The binder covered a surface of helices and loops on an ATP-binding protein from Pseudomonas. Much of this surface is charged, with many arginines and several acidic side chains, and a nonpolar patch of valine, methionine and leucine lies among them. No experiments stand behind what follows: the structures and the effects on binding are all computational predictions.

The target's sequence was: MLSWRNPVDFAKKEVGQVNIYLLLGSPGAGKSHYCSRNFTNVQVVSCDVIRESMFGSIRSYEIRQKVLQEIKNIVSGKVALRQDVVLDTTYFNELEARSFLFGFGGSVKVHAIYIATSLSDCLERNKMRATERVVSDEMVEMLYARISPPSDGERFESITIVN

The starting design, a minibinder of 72 residues, was: NPSDYPRTLRLTPDNFDLAQMLAKQGPRSREELERLLRLARLWEAQAREAGDPEVARQLRDVVEDLEEMRRQ

Predicted structure:
Amino acid sequence: MLSWRNPVDFAKKEVGQVNIYLLLGSPGAGKSHYCSRNFTNVQVVSCDVIRESMFGSIRSYEIRQKVLQEIKNIVSGKVALRQDVVLDTTYFNELEARSFLFGFGGSVKVHAIYIATSLSDCLERNKMRATERVVSDEMVEMLYARISPPSDGERFESITIVN
Amino acid sequence: NPSDYPRTLRLTPDNFDLAQMLAKQGPRSREELERLLRLARLWEAQAREAGDPEVARQLRDVVEDLEEMRRQ
């Protein structure tokens, strides 16, 4: 009887409220690890999982655009069903991409979780990934430099920094 | 042969995808352009060695786009 411990803190706190949790961080920062420890799988929208499900190992710029659109469709569907959602993707690391998340109106609260792992740790963790998932050190550096840290000037309901 | 390269320099589906994305978005600095150009050239060569002419062609396109940007 006591094995059920899914906390209500990810459920709607007010009538009609939806929470979007945006994970920010470079490849190798630990976003997926953080998600696995803090959220249920059903809440998490992962670009890696979606891309694998839709296209397997096939890659192209067209496929990347389709995955991004599918992410947007899933988020919109979750909001329409008043279900909380967690975004485990790099697509929103840059400031310009975030406008989509802020377009749902006042009943939708967006929370930033910035996995602020150092560049040196990101590089080290990247090297320890499965061989097919390792990206180049220079790619990690370029993507790291492109992250827009969350700021009080944006419309985040909360900002959490994870080191 | 991909196993002949350090793990972080191998052409992988993820490295290929990211190279195309960054070239399409455009490098944000001369330094970023030069880094991406070196990687795209390396991975084009790996694709040719592996006998993958379509991936090699797409990486050739990335290289040519970056070289044109560098001339400007």

The binder's first helix ran along the site, placing L18 and L22 on the nonpolar patch around target M139, and P13, F16 and D17 against target R59. The loop before it reached target K127 and T131, while the second helix lay beside the target's stretch from S136 to R146. Each trial changed the best design so far and was compared with it.

Trial 1 changed L to I at position 18 and R to K at position 35, and predicted affinity increased. In the first helix, I18 touched the same target residues as the leucine had: V135, M139 and L143. In the second, K35 stayed against target E138 and reached M142, but lacked the arginine's salt bridge to E141. Binder L36 also gained contact with target M139, and binder L39 with E138. Closer packing may have outweighed the lost charge pair, though neither change can be credited alone. Both were carried forward.

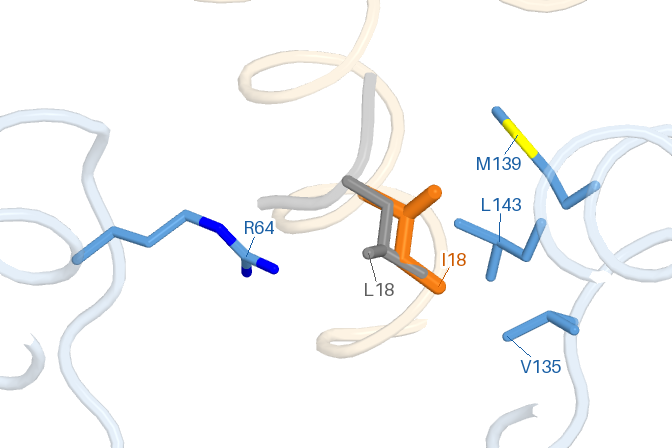
L to I at binder position 18 near target R64, V135, M139 and L143, with the old side chain gray, the new one orange and the target's residues blue. These views use one predicted model apiece and draw its polar contacts as dashes; the text goes by what most predictions agree on, which may be fewer bonds.

In trial 2, L to H at position 39 made the modelled interaction much weaker. The leucine, in the second helix, had rested against target S136 and E138. With histidine, the binder could not be placed reliably, so its contacts are unknown. A rigid, polar ring may fit poorly where the leucine lay.

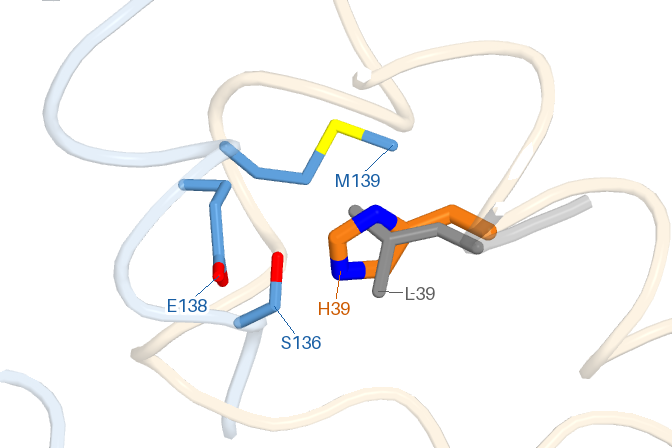
L to H at position 39, overlaid on the earlier pose, with target S136, E138 and M139.

Trial 3 changed F to D at position 16, and predicted affinity fell sharply. F16, in the first helix, had lain against target R59, and the variant had no dependable binding arrangement. Although aspartate can pair with arginine, it lacks the broad face of an aromatic ring, which was probably what suited this spot.

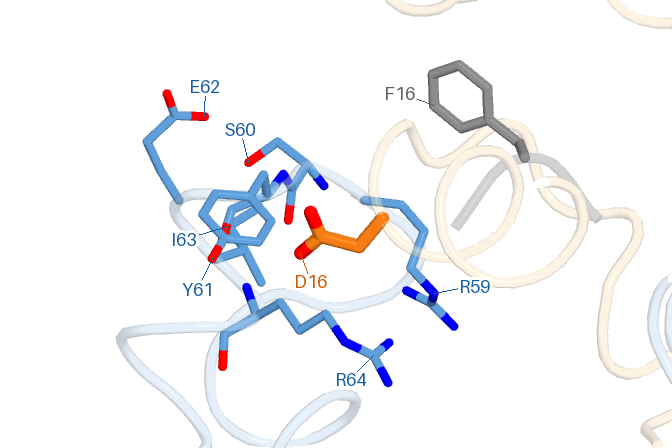
F to D at position 16, overlaid on the earlier pose, with target R59 through R64.

With Q to E at position 25 in trial 4, the modelled interaction got stronger. The glutamine, at the end of the first helix, had only grazed target E94 and R146. The glutamate sat near E94, a pairing of like charges that would ordinarily be unfavorable, so the contacts do not explain the gain. The change was kept.

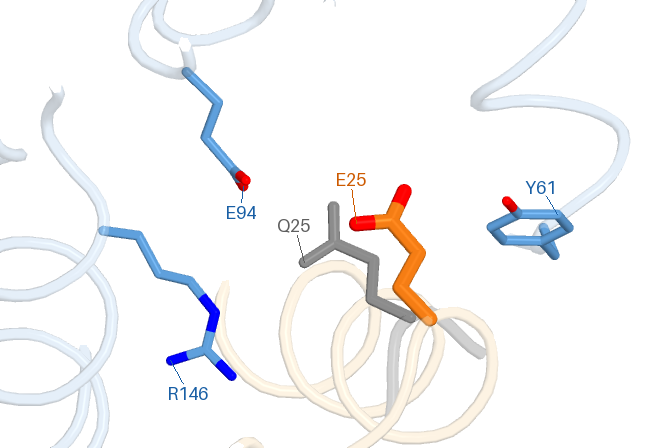
Q to E at position 25, with target Y61, E94 and R146.

Trial 5 changed E to W at position 25 and brought a large decrease in predicted affinity. Tryptophan removed the like charge beside target E94 but merely brushed that residue, Y61 and R146. The backbone of binder G26 gained a hydrogen bond to R146, while binder K35 lost target M142 and binder L39 lost S136. The large ring seems to have found little to rest on.

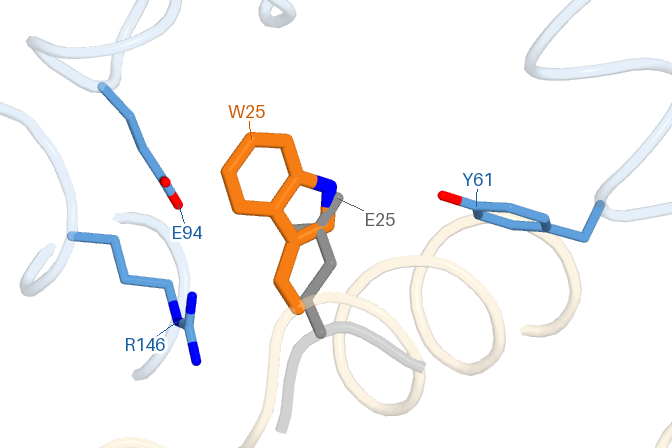
E to W at position 25, with target Y61, E94 and R146.

After G to I at position 26 in trial 6, the modelled interaction was far weaker. The glycine, in the loop between the first two helices, had made only faint contact with target R146, and the variant yielded no trustworthy complex. Glycine permits backbone angles that a branched residue resists, so the turn itself may have suffered.

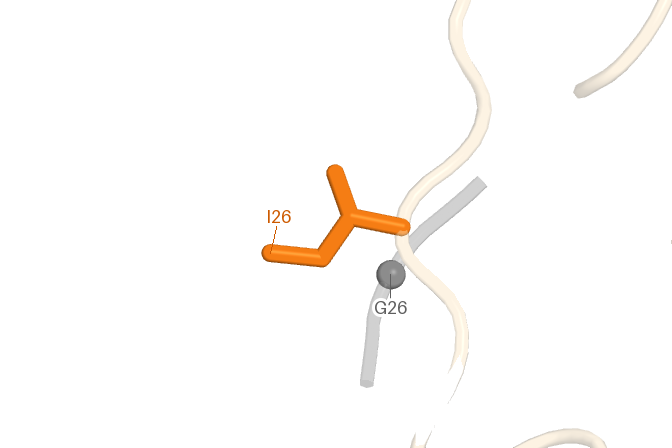
G to I at position 26, overlaid on the earlier pose, with no target residue near enough to be drawn.

Trial 7 changed E to S at position 25, and predicted affinity decreased. Serine made no lasting contact with the target, and the binder shifted, with its R7 no longer resting on target T131 nor its L39 on S136. As with tryptophan, removing the negative charge near target E94 brought no benefit.

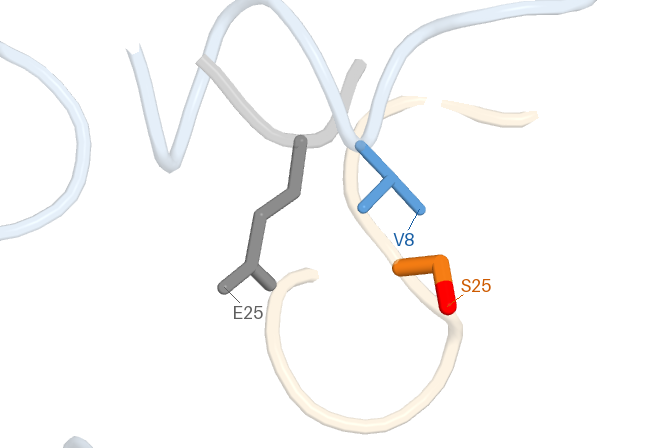
E to S at position 25, with the earlier binder overlaid on the new pose and target V8 drawn.

In trial 8, K to L at position 24 weakened the modelled interaction greatly. Like the lysine, this first-helix leucine met target Y61, and it also reached R64. Binder G26 gained its backbone hydrogen bond to target R146, but binder R7 lost its packing against T131 and binder D17 its packing against R59. The added local contact apparently did not make up for disturbances elsewhere.

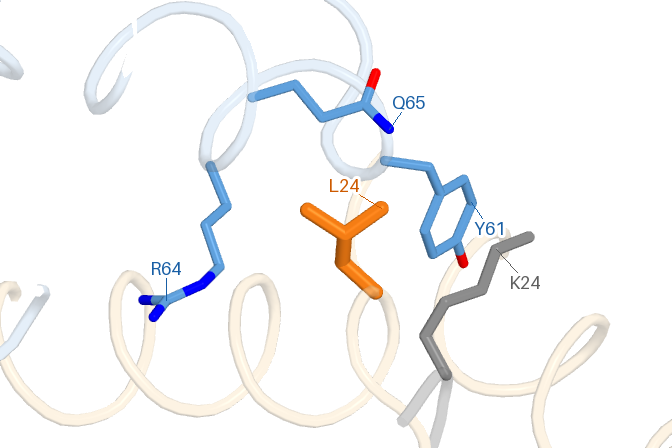
K to L at position 24, with target Y61, R64 and Q65.

Trial 9 combined T to Q at position 12 with Q to D at position 58, and predicted affinity dropped steeply. T12, just before the first helix, had touched target E132 and hydrogen-bonded to the backbone of V134; glutamine only leaned against V134. In the third helix, Q58 had skimmed target R59 and S60, whereas aspartate held no contact. Binder R7 lost its hydrogen bonds to target K127, R129 and T131. Despite new bonds from binder D14 to R59 and binder G26 to R146, the loosened loop plausibly cost more, though the two changes cannot be separated.

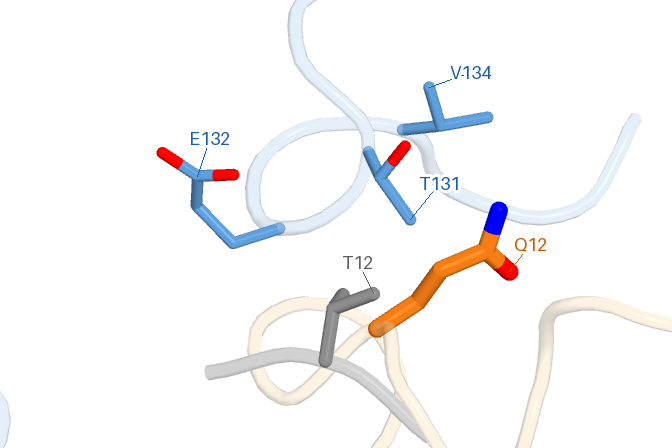
T to Q at position 12, with target T131, E132 and V134.

Trial 10 paired T to Y at position 8 with L to D at position 39, and the modelled interaction became much weaker. T8, in the opening loop, had fitted against target K127 and V134, while tyrosine only just reached S136. D39 replaced the leucine's packing with a negative charge beside target E138. Either the lost loop contacts or the repulsion could have been responsible.

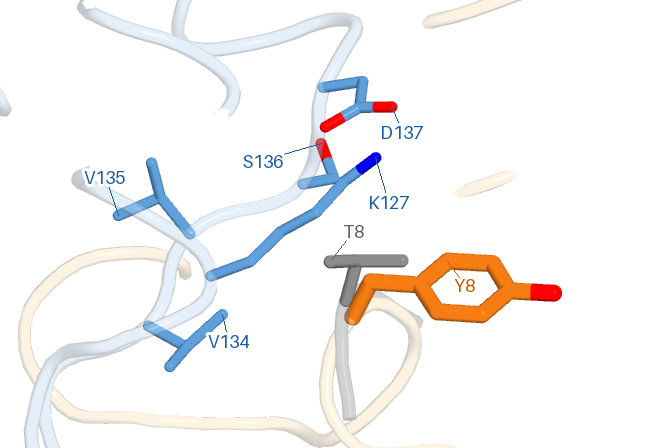
T to Y at position 8, with target K127 and V134 through D137.

Predicted affinity decreased with L to M at position 39 in trial 11. Methionine kept target E138 but exchanged S136 for M139. Binder L22 lost M139 and binder K35 lost M142, although the hydrogen bond from binder G26 to target R146 appeared. Methionine did less harm than histidine, which suggests that nonpolar character helps here and that shape matters too.

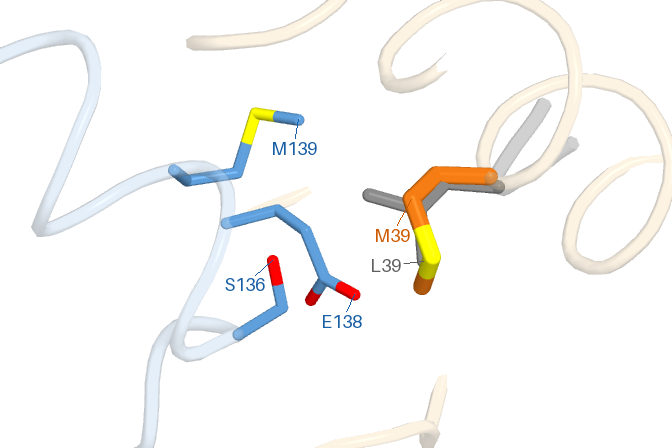
L to M at position 39, with target S136, E138 and M139.

Trial 12 changed D to E at position 14, and the modelled interaction got weaker. This first-helix residue kept its salt bridge to target R133 and added contact with V135 and a backbone hydrogen bond to E132. However, the longer side chain brought its charge near target D48. Binder L22 also came away from target M139 and M142, and binder R7 lost packing against T131. The extra reach may have unsettled the fit.

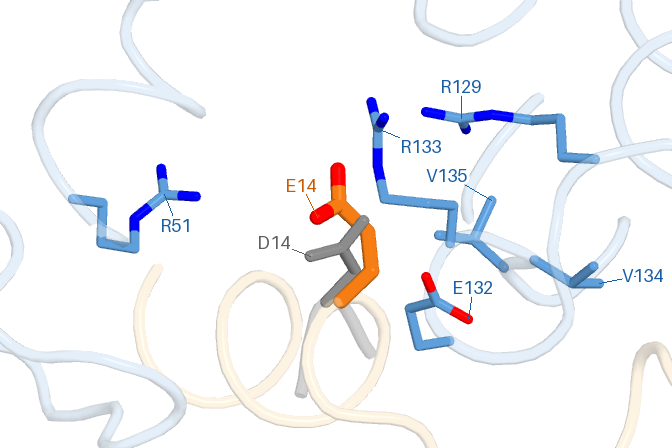
D to E at position 14, with target R51, R129 and E132 through V135.

In trial 13, A to V at position 19 increased predicted affinity. Both residues, midway along the first helix, made only marginal contact with target M139. Binder L36 moved from M139 to M142, while binder L39 lost target S136 and binder W43 lost M139. Valine may have adjusted how the binder's helices sat together, but the contacts offer no clear reason for the gain. It became part of the best design so far.

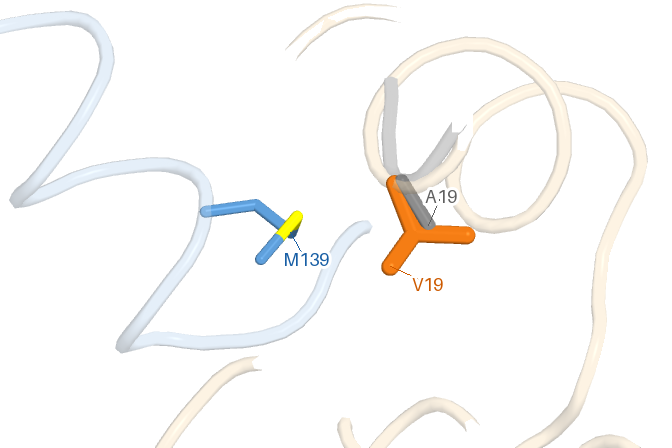
A to V at position 19, with target M139.

Trial 14 changed F to D at position 16, now with V19 present, and the modelled interaction weakened severely. As in trial 3, removing the ring that lay against target R59 left no reliable placement for the binder.

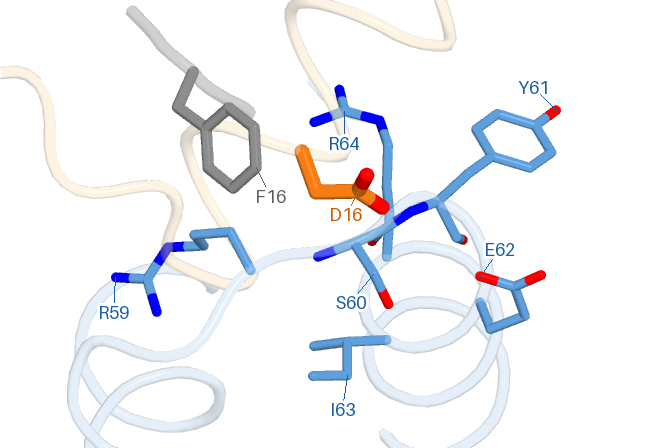
F to D at position 16, overlaid on the pose of the V19 design, with target R59 through R64.

Trial 15 made two changes, T to Y at position 12 and V to L at position 19, and predicted affinity decreased greatly. Tyrosine touched target T131 in place of the threonine's contact with E132 and hydrogen bond to V134. L19 made fuller contact with target M139, and binder D14 gained a salt bridge to R51 while approaching the like charge of D48. Binder R7 lost its hydrogen bonds to the backbone of target K127 and R129, and binder T8 lost K127. The resemblance to trial 9 points toward position 12, without isolating it.

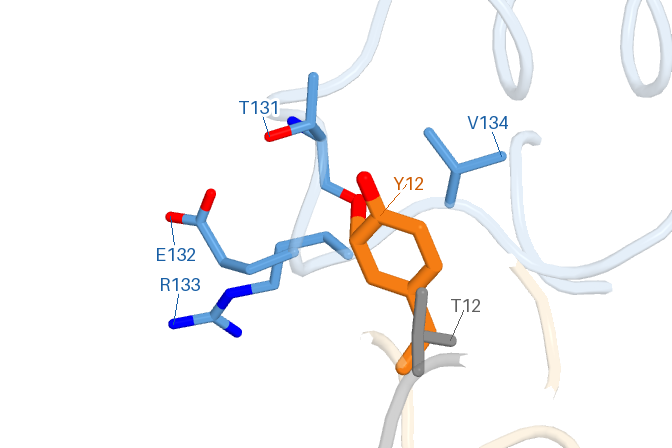
T to Y at position 12, with target T131 through V134.

With P to I at position 13 and F to N at position 16 in trial 16, the modelled interaction was much weaker. Both original rings had pressed against target R59, and their replacements scarcely reached it. Binder D17 gained target S60, and binder Q20 and M21 gained Y61. In the opening loop, however, R7 and T8 lost their hold on target K127, and T12 lost E132. The result agreed with a need for packing around R59, though each change's share is unknown.

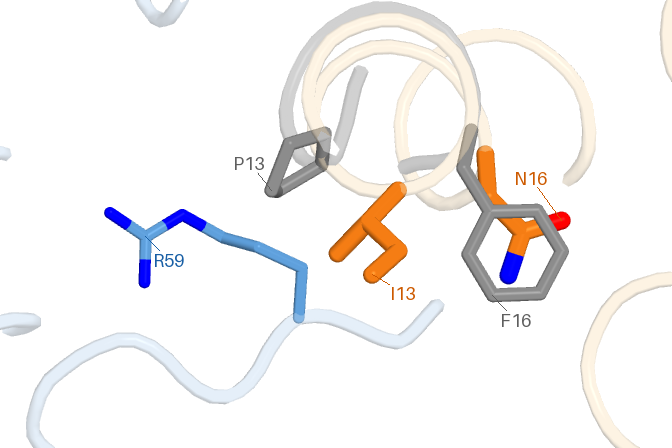
P to I at position 13 and F to N at position 16 beside target R59, with the earlier binder overlaid on the new pose.

Trial 17 changed D to S at position 14, and predicted affinity went down. Serine still touched target R133 but could not form the salt bridge. Binder D17 lost its packing against target R59, while binder Q58 gained contacts with R59 and S60. Together with the glutamate result, this suggested that position 14 benefits from both a negative charge and a short side chain.

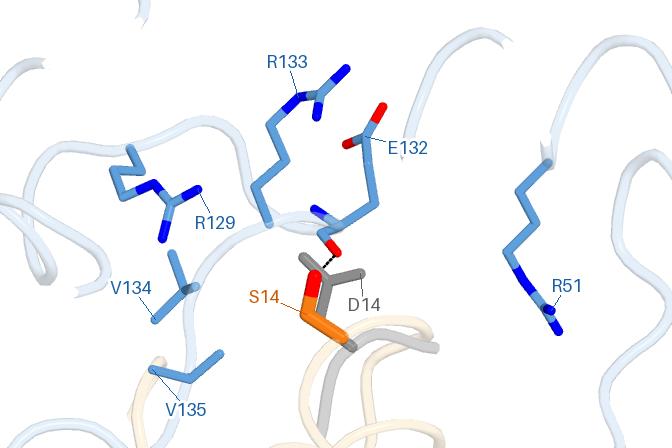
D to S at position 14, with target R51, R129 and E132 through V135.

In trial 18, K to H at position 24 left predicted affinity essentially unchanged. Histidine lay against target Y61 as lysine had. Binder K35 gained a salt bridge to target E141 and binder L39 regained S136, without a net advantage. Lysine was retained.

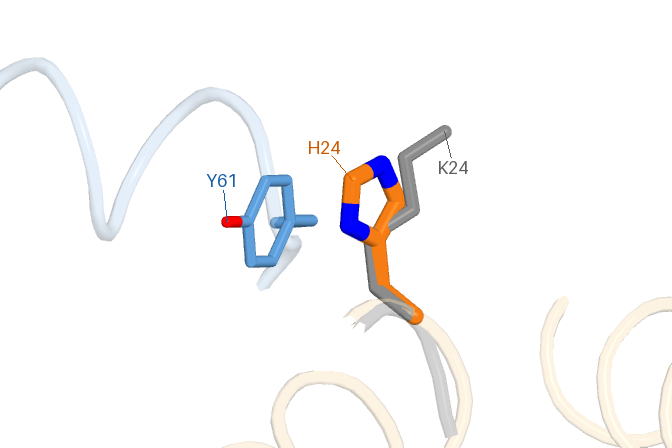
K to H at position 24, with target Y61.

Trial 19 changed K to Q at position 24, and the modelled interaction became far weaker. Glutamine also met target Y61. Binder D17 lost its salt bridge to target R64, Q20 lost target S60, and L22 lost target M139. In exchange, binder D14 and E25 paired with target R129 and R146, respectively, and binder V19 settled against M139. Since all four residues tried at position 24 touched Y61, that contact cannot explain their differences.

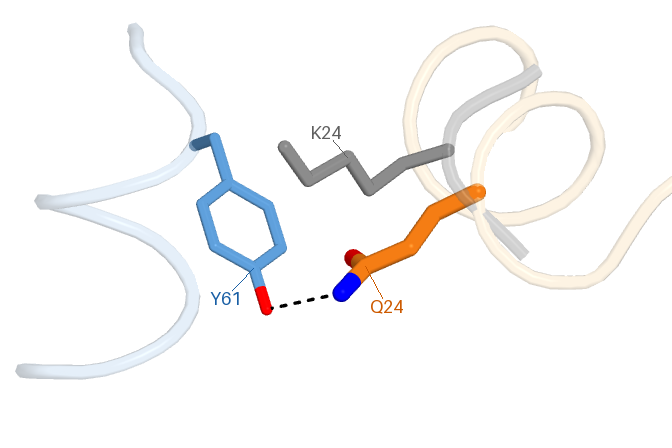
K to Q at position 24, with target Y61.

The best design overall came from trial 13. It carried I18, V19, E25 and K35, had a confidently modelled interface, and was predicted to bind far more strongly than the start.

Its sequence was: NPSDYPRTLRLTPDNFDIVQMLAKEGPRSREELEKLLRLARLWEAQAREAGDPEVARQLRDVVEDLEEMRRQ

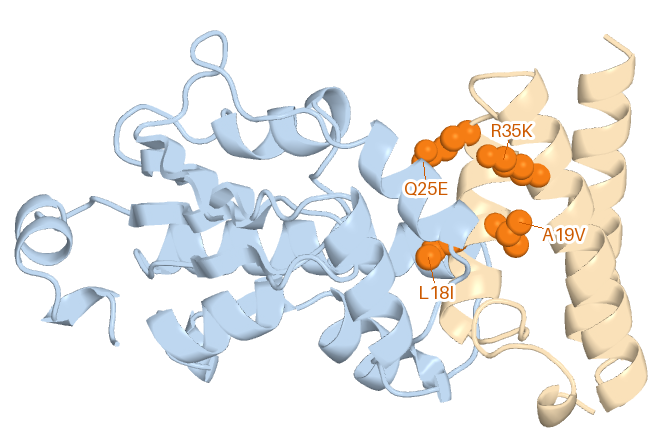
The whole final complex, with the target pale blue, the binder pale orange and the side chains that differ from the start as orange spheres.

For this target, the predictions favored a nonpolar center held between polar anchors. Binder I18 and L22 covered target V135, M139, M142 and L143, with K35 and L36 also reaching M142. Position 39 did best with leucine, and valine surpassed alanine at 19. Beside target R59, the preferred arrangement was an aromatic ring at binder position 16, accompanied by P13 and D17.

The anchors were the hydrogen bonds from binder R7 and T12 to the target's stretch from K127 to V134, and salt bridges from binder D14, D17, R28 and E32 to target R133, R64, E94 and R146, respectively. The predictions favored short aspartate at 14, lysine or histidine at 24, glutamate at 25 despite the nearby like charge, and glycine at 26. They argued against aspartate at 16, histidine or methionine at 39, leucine or glutamine at 24, and bulky side chains at 25 or 26. Larger residues at 8 and 12 were also suspect, although they were tried only alongside other changes.